Antibody design against a rhodanese-like domain-containing protein, worked through as problems

The target is a rhodanese-like domain-containing protein from Gammaproteobacteria, and the binder is an antibody Fv made of a heavy-chain domain (VH) and a light-chain domain (VL).

Target sequence: MSKYVFYIILEKLNIRFKQSMIKKLLFFVLCAMATTACAEQTSPQKTSVQTVQANEQGIWIDVRTADEYNNGHLPQAVNITHTQIAEQISQIAPDKNQAIHLYCQSGRRAEIARNVLLEMRYDNVTNHGGYADVLKNQAK

Starting design: VH: EVQLVESGGGLVQPGGSLRLSCAASGFTVSEYYMSWVRQAPGKGLEWVASIKPKYGDIDYADSVKGRFTISADTSKNTAYLQMNSLRAEDTAVYYCARYHLYLTGLELWGQGTLVTVSS VL: DIQMTQSPSSLSASVGDRVTITCRASQDVKIVLAWYQQKPGKAPKLLIYSYRNLQSGVPSRFSGSGSGTDFTLTISSLQPEDFATYYCQQAFSDSWTFGQGTKVEIK

Structure prediction before any mutation:
């Protein structure tokens, strides 16, 4: 187990884990989406933490444009464009070991976003490719 | 053997049309972001258009929007550039190139095909 | 569109010289900058990707550095086969742009 995982987790657990990192991440995500929340679609704020996918906890980020996102997106995904992700990621994933799941239309923008985050020393970032493929996997 | 071969260049009058082809071998075109890049005689490189055929993900340079259409035929493993309403400034060598997702760069290039737009 | 400006437009150098070429982006392109080499009558060839990484088969005398808007290609000891035109290119946005090119000529 790497020391940075231990260090990051202890700092966040210092918030007394009852407030859980997931709840704070969810809160930051909702705040960051306030303007795109024409997204009344944010109706899934209900304990959305339960929509985290089955095999690992993580933050899903749709790196497409706001228009693309508003036309259809994964319910648990927040929208941060690949051009803005460097500036906004720390507000929703302050821990550099947080699992981050990216998708876009075809994988290109998500790979750019992944490379940007890796350069910022996020060490658990996955590019899931295109929305259509990710949607099929979630629909099972 | 991985390669790209462009064809379809030639002489055309202003206002005319031409279709360029980029035949790929050694890999499946639909899985890659394929691009056209042009170079006017004695000038630098200018990106024209790109497509990832699997998703229909297409981008155009502003200089060609509305006049050029990029497409692909996966059964022929070939990308195309349909050029309409051609202008003298479209005169160039047109290269086909494959974008590499992880390199974020154009790592495979054809040898180019010359398009001349002149009366 | 993000404009890419290279300096100088051309230079003359001798074999063994250290050569530096700069590329400035009009907007922050993060790390998504590539360098290409083109010889007369040939297609461009990818040299450097993600501003600092050498493409497979590229000699170690080539290096890339920089940040966000300012990038540099360096050839530590120029060889005869390095006389060519060099282009930078951003692929950060959906509308890709190249620099105008830098021609490296024999002195």
């Amino acid at each position: 187990m790497s020391k940075y995982v231990f260090y990051i987790i202890l700092e966040k657990l210092n918030i007394r884990f009852k407030q859980s990192m997931i709840k704070k991440l969810l809160f930051f995500v909702l705040c960051a989406m306030a303007t795109t929340a024409c997204a009344e679609q944010t109706s899934p704020q209900k304990t959305s933490v339960q929509t985290v996918q089955a095999n690992e906890q993580g933050i899903w980020i749709d790196v497409r444009t706001a228009d693309e996102y508003n036309n259809g997106h994964l319910p648990q995904a927040v929208n941060i464009t690949h051009t803005q992700i460097a500036e906004q990621i720390s507000q929703i994933a302050p821990d550099k070991n947080q699992a981050i799941h990216l998708y876009c239309q075809s994988g290109r923008r998500a790979e750019i976003a992944r490379n940007v985050l890796l350069e910022m020393r996020y060490d658990n970032v996955t590019n899931h490719g295109g929305y259509a493929d990710v949607l099929k996997n979630q629909a099972k | 053997e991985v390669q790209l071969v462009e064809s379809g260049g030639g002489l055309v009058q202003p206002g005319g049309s031409l279709r360029l082809s980029c035949a790929a071998s050694g890999f499946t075109v639909s899985e890659y972001y394929m691009s056209w890049v042009r170079q006017a005689p004695g000038k630098g490189l200018e990106w024209v258009a790109s497509i990832k055929p699997k998703y229909g993900d297409i981008d155009y340079a502003d200089s060609v929007k509305g006049r050029f259409t990029i497409s692909a035929d996966t059964s022929k493993n070939t990308a195309y550039l349909q050029m309409n309403s051609l202008r003298a400034e479209d005169t160039a060598v047109y290269y086909c190139a494959r974008y590499h997702l992880y390199l974020t760069g154009l790592e495979l290039w054809g040898q180019g095909t010359l398009v001349t737009v002149s009366s | 569109d993000i404009q890419m400006t290279q300096s100088p437009s051309s230079l003359s150098a001798s074999v063994g010289d250290r050569v530096t070429i700069t590329c400035r982006a009009s907007q922050d392109v993060k790390i998504v900058l590539a360098w290409y080499q083109q010889k007369p009558g040939k297609a461009p060839k990818l040299l450097i990707y993600s501003y600092r990484n050498l493409q497979s088969g590229v000699p170690s005398r080539f290096s890339g550095s920089g940040s966000g808007t300012d990038f540099t290609l360096t050839i530590s000891s120029l060889q005869p086969e390095d006389f060519a035109t060099y282009y930078c290119q951003q692929a950060f946005s959906d509308s890709w742009t190249f620099g105008q090119g830098t021609k490296v000529e024999i002195k």

Every structure and every change in binding described here comes from a structure prediction model, not from a laboratory. Residues are numbered sequentially along each chain, not by an antibody numbering scheme.

Problem: The first design carries two VH mutations, lysine in place of Tyr55 in CDR-H2 and histidine in place of Thr104 in CDR-H3. Tyr55 lies against the target's Ser106, Gly130 and Asp133 and hydrogen-bonds to Asp133. Thr104 only grazes the target's Ile112 and Asn115. Does a positive charge facing Asp133 pay for the lost ring?

Solution: The design is inferior by the score, so the starting design remains the current lead. Lys55 does form a salt bridge with Asp133, and His104 hydrogen-bonds to Asn115, but the pose shifts and VH Lys52 loses its hydrogen bond to Ser106. Lysine lacks tyrosine's aromatic surface, which may be part of the cost, though the two mutations can't be separated here.

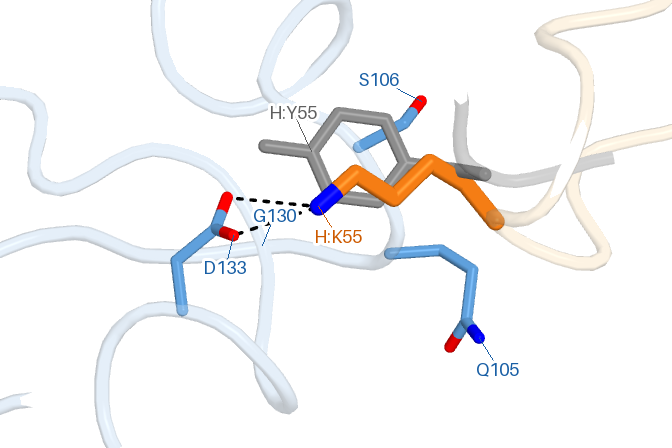
Lysine in place of VH Tyr55, near the target's Gln105, Ser106, Gly130 and Asp133; the old side chain is gray, the new one orange and the target's residues blue. Only one of the repeated predictions is pictured each time, with dashes for its possible hydrogen bonds; a bond that most other predictions lack is treated as absent in the text.

Problem: Next comes aspartate in place of VH Lys52, also in CDR-H2. The lysine's side chain hydrogen-bonds to the backbone of the target's Ser106. Arg108 and Arg109 follow close behind in the target's sequence. What does reversing the charge do?

Solution: By the score this design is superior, and it becomes the current lead. Asp52 now rests against Ser106 without the hydrogen bond, while VH Asp59 gains a salt bridge with Arg108. A likely reason is charge: an acid suits a region rich in arginine better than a lysine does.

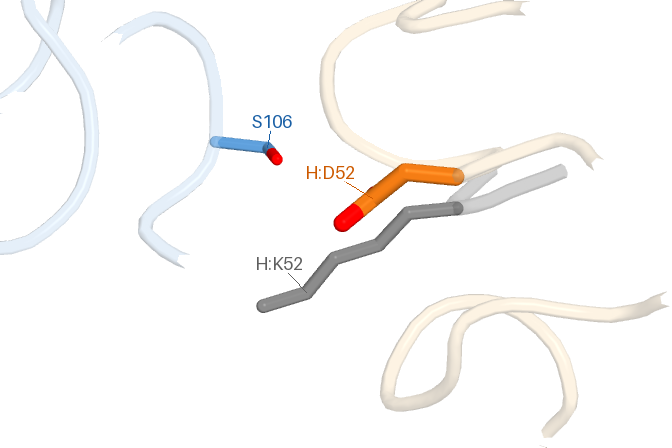
Aspartate in place of VH Lys52, beside the target's Ser106.

Problem: In CDR-H3, VH Leu101 lies against two charged target residues, Arg108 and Glu111. The mutation is glutamine in place of Leu101. Is a polar side chain of similar size a better neighbor for them?

Solution: The new design is superior by the score and takes over as the current lead. Gln101 keeps its contact with Glu111 but not the one with Arg108, and VH Asp57 gains a salt bridge with Arg108. Glutamine's polarity probably fits these charged surroundings better than leucine's greasy side chain.

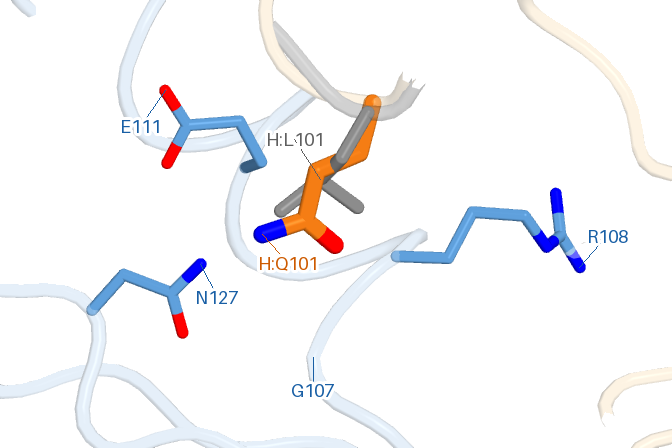
Glutamine in place of VH Leu101, with the old binder laid onto the new pose, near the target's Gly107, Arg108, Glu111 and Asn127.

Problem: Back to VH Tyr55, which in the current lead touches Ser106 and Asp133 and hydrogen-bonds to Asp133. Phenylalanine in place of Tyr55 keeps the ring and removes only the hydroxyl. How much does that hydroxyl matter?

Solution: Without it, the design is inferior by the score, and the current lead stays. Phe55 spreads over Gln105, Ser106, Gly130 and Asp133, and VH Lys54 picks up a salt bridge with Asp133, yet the Asp57 salt bridge with Arg108 disappears. The lost hydrogen bond to Asp133 is a plausible cause, since phenylalanine has no polar group to replace it.

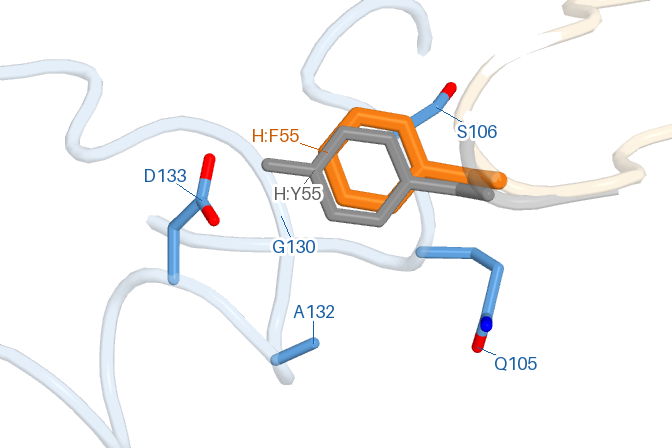
Phenylalanine in place of VH Tyr55, near the target's Gln105, Ser106, Gly130, Ala132 and Asp133.

Problem: VH Asp57, in CDR-H2, touches the target's Gln105, hydrogen-bonds to Ser106 and forms salt bridges with Arg108 and Arg109. The mutation is serine in place of Asp57, which is still polar but smaller and uncharged. Can it do the same work?

Solution: This design is far inferior by the score, and the current lead is kept. Ser57 just brushes Gln105, and the pose shifts. Asp52 does gain a hydrogen bond to Ser106. The simplest reading is that a neutral side chain can't answer two arginines.

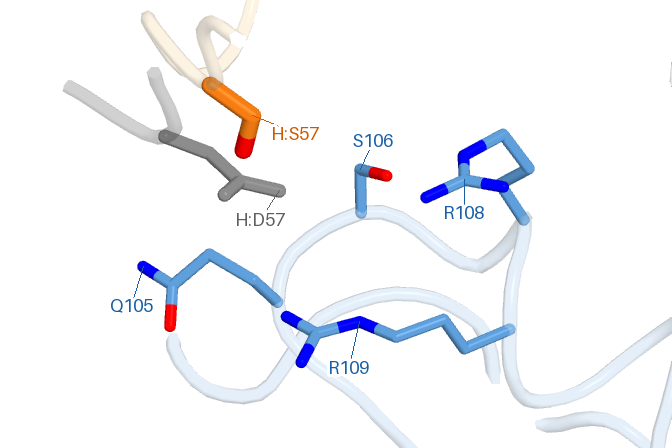
Serine in place of VH Asp57, near the target's Gln105, Ser106, Arg108 and Arg109.

Problem: Two mutations come together: alanine in place of VH Asp57, and threonine in place of VL Ile31. Asp57 has the contacts just described. Ile31, in CDR-L1, lies against the target's Asn115 and Glu119. What happens when both side chains are cut back?

Solution: Again the design is far inferior by the score, and the lead doesn't change. Ala57 touches only Gln105, Thr31 has no lasting contact, and the pose shifts, with the Asp59 salt bridge to Arg108 also lost. Losing the acid at 57 probably contributes, but this design can't divide the blame between the two positions.

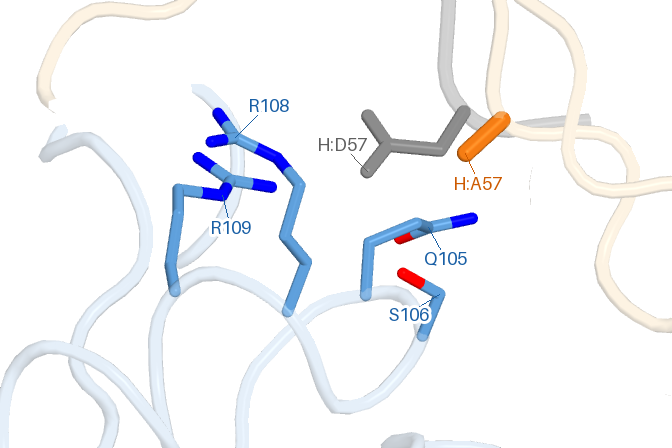
Alanine in place of VH Asp57, near the target's Gln105, Ser106, Arg108 and Arg109.

Problem: On the light chain, VL Tyr51 in CDR-L2 hydrogen-bonds to the target's Glu119. The mutation is glutamine in place of Tyr51. Will another polar side chain hold that position?

Solution: The two designs are level by the score, so the current lead stays. Gln51 makes no lasting contact, the pose shifts, and Ile31 lets go of Asn115. The hydrogen bond from Tyr51 therefore seems to add little, perhaps because VL Arg52 already pairs with Glu119.

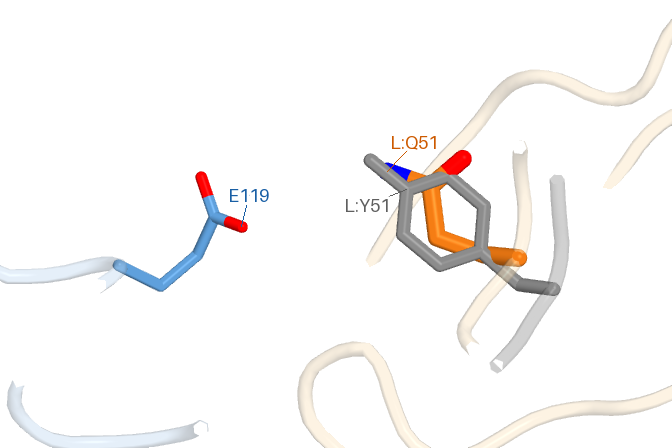
Glutamine in place of VL Tyr51, near the target's Glu119.

Problem: The same position now receives the opposite charge to Glu119: lysine in place of VL Tyr51. The hydrogen bond to Glu119 is again what the tyrosine has to offer. Is a salt bridge an upgrade?

Solution: Lys51 does form the salt bridge with Glu119, but the design is inferior by the score and isn't carried forward. The contacts don't explain this, since nothing favorable beyond the tyrosine's own hydrogen bond is seen to go.

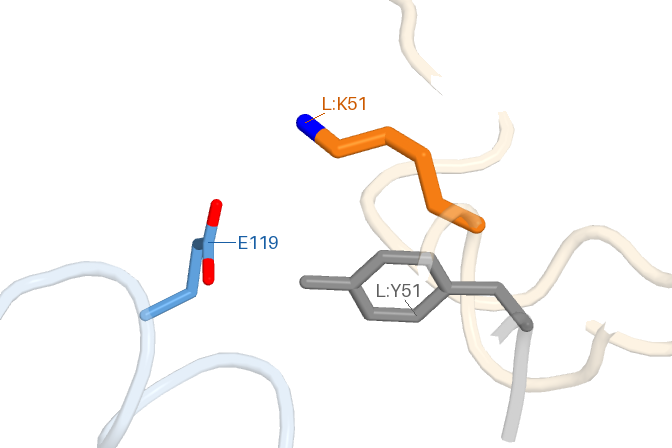
Lysine in place of VL Tyr51, near the target's Glu119.

Problem: VH Thr104, in CDR-H3, sits at the edge of the target's Ile112 and Asn115 with only slight contact. The mutation is asparagine in place of Thr104. Does a slightly larger, more polar side chain find more to hold?

Solution: It doesn't, and the design is far inferior by the score, leaving the current lead in place. Asn104 grazes the same two residues, but the pose shifts. Asp57 loses its salt bridge with Arg108, and Gln101 leaves Glu111, though it gains a hydrogen bond to the backbone of Arg108. The lost charge pairing may account for some of the drop; the contacts at 104 itself do not.

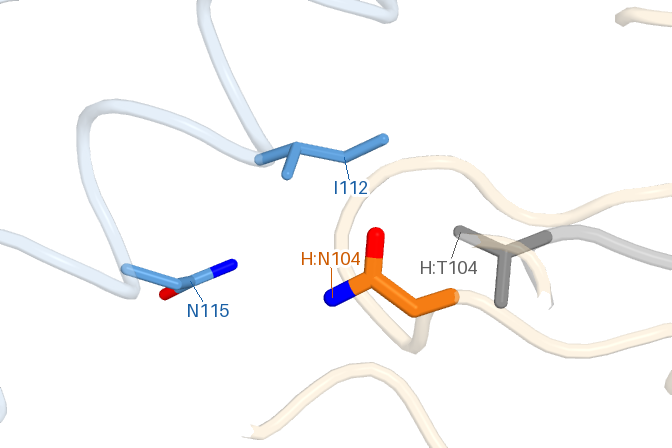
Asparagine in place of VH Thr104, near the target's Ile112 and Asn115.

Problem: Phenylalanine in place of VH Tyr55 returns, now joined by alanine in place of VL Phe92. Tyr55 touches Ser106 and Asp133, with its hydrogen bond to Asp133. Phe92, in CDR-L3, lies against the target's Thr83 and Ile112, and its backbone hydrogen-bonds to His82. What does the pair do?

Solution: The design is far inferior by the score, and the lead stands. The model doesn't settle on a reliable pose, so there are no new contacts to interpret. Alanine removes a large aromatic surface, which may weaken the hold on Thr83 and Ile112, but the two mutations are not separated.

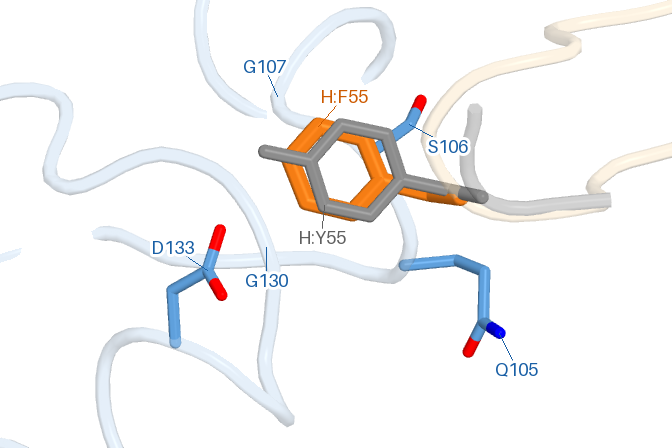
Phenylalanine in place of VH Tyr55, laid onto the earlier design's pose, near the target's Gln105, Ser106, Gly107, Gly130 and Asp133.

Problem: VH Tyr99, in CDR-H3, lies against the target's Arg108. The mutation is methionine in place of Tyr99, which keeps a sizeable side chain but not the ring. Is bulk enough?

Solution: By the score this design is far inferior, so the current lead is unchanged. Met99 has only a faint contact with Arg108, the pose shifts, and both Asp57 and Asp59 lose their salt bridges with that arginine. An aromatic ring can interact favorably with a positive charge, which methionine can't do in the same way.

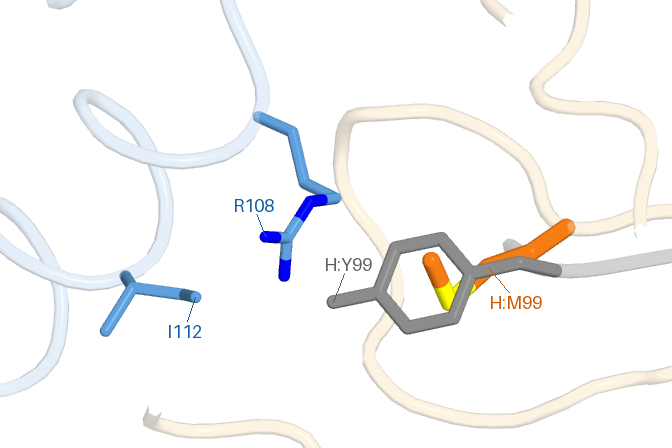
Methionine in place of VH Tyr99, near the target's Arg108 and Ile112.

Problem: Another pair: leucine in place of VH Thr104, and tyrosine in place of VL Lys30. Thr104 still only skims Ile112 and Asn115. Lys30, in CDR-L1, lies against the target's Ala86 and Val116 and forms a salt bridge with Glu87. Can nonpolar and aromatic surface make up for a lost charge pair?

Solution: The design is superior by the score and becomes the current lead. Leu104 now lies firmly against Ile112 and Asn115, and Tyr30 keeps Ala86 and Val116 while giving up Glu87. Some contacts go, including the Tyr51 hydrogen bond to Glu119. Greater hydrophobic contact is a reasonable explanation, but the gain belongs to the pair, not to either mutation alone.

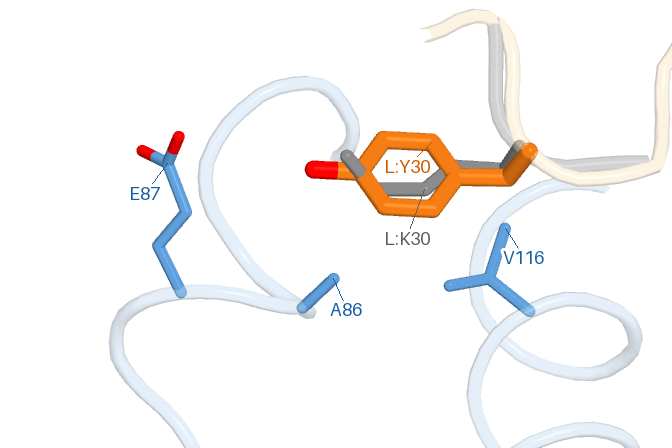
Tyrosine in place of VL Lys30, with the old binder laid onto the new pose, near the target's Ala86, Glu87 and Val116.

Problem: VH Tyr102, in CDR-H3, lies against the target's Glu111. The mutation is lysine in place of Tyr102, offering that acid a positive charge. Does it help?

Solution: The score barely separates the two, and the current lead stays. Lys102 forms a salt bridge with Glu111 but also comes near the target's Arg114, which has the same charge. That repulsion may offset the new attraction.

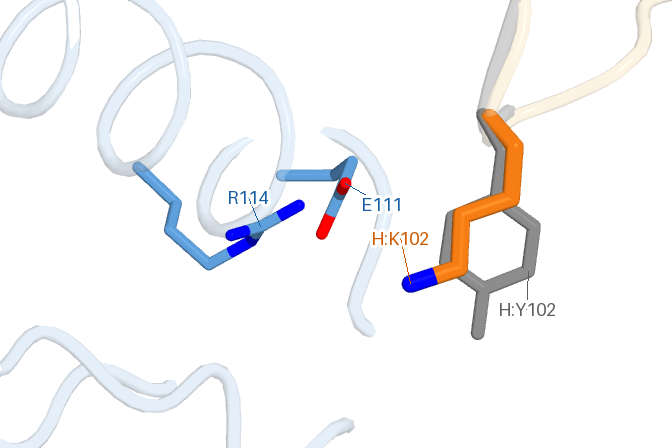
Lysine in place of VH Tyr102, with the old binder laid onto the new pose, near the target's Glu111 and Arg114.

Problem: VH Leu103, also in CDR-H3, has no lasting contact with the target. The mutation is isoleucine in place of Leu103, a change of shape but not of size or polarity. Should it register at all?

Solution: The designs are about equal by the score, and the lead is kept. Ile103 makes no lasting contact either, although Gln101 gains a hydrogen bond to the backbone of Arg108. So mild a swap away from the target would be expected to matter little.

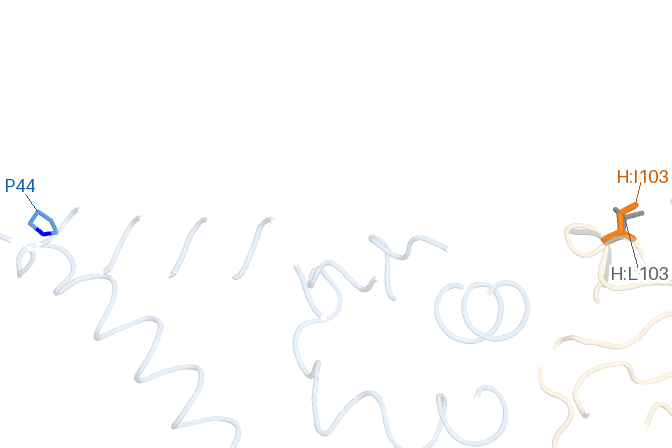
Isoleucine in place of VH Leu103, near the target's Pro44.

The overall best is therefore the design with Asp52, Gln101 and Leu104 in VH and Tyr30 in VL, and it is far superior to the starting design by the score.

Final design: VH: EVQLVESGGGLVQPGGSLRLSCAASGFTVSEYYMSWVRQAPGKGLEWVASIDPKYGDIDYADSVKGRFTISADTSKNTAYLQMNSLRAEDTAVYYCARYHQYLLGLELWGQGTLVTVSS VL: DIQMTQSPSSLSASVGDRVTITCRASQDVYIVLAWYQQKPGKAPKLLIYSYRNLQSGVPSRFSGSGSGTDFTLTISSLQPEDFATYYCQQAFSDSWTFGQGTKVEIK

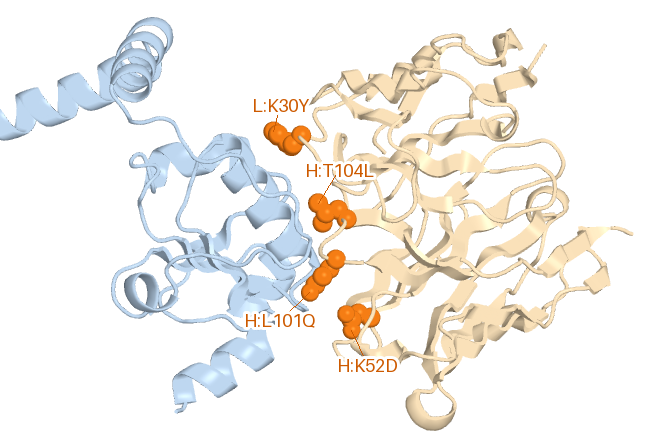
The whole final complex, with the target in pale blue, the binder in pale orange and the side chains that differ from the start as orange spheres.

What does this target want from a binder? The predictions favor acids facing Arg108 and Arg109. VH Asp57 is the clearest case: serine there is far inferior, and so is alanine, though alanine came with a second mutation. Aspartate also beats lysine at VH 52. Tyrosine is favored at VH 99, beside Arg108, and at VH 55, where both the ring and the hydroxyl appear useful. At VH 101, polar glutamine is preferred to leucine.

Around Ile112, Asn115, Ala86 and Val116, the predictions favor leucine at VH 104 together with tyrosine at VL 30, with the credit shared. Asparagine at 104 is best avoided. Phe92 in VL is probably worth keeping, but it was only tested alongside another mutation. VH 102 and 103 tolerate the changes tried, and VL 51 accepts glutamine but not lysine.

Last, a new salt bridge is no guarantee of a better design: lysines at VH 55, VH 102 and VL 51 each form one, and none of those designs is predicted to improve binding.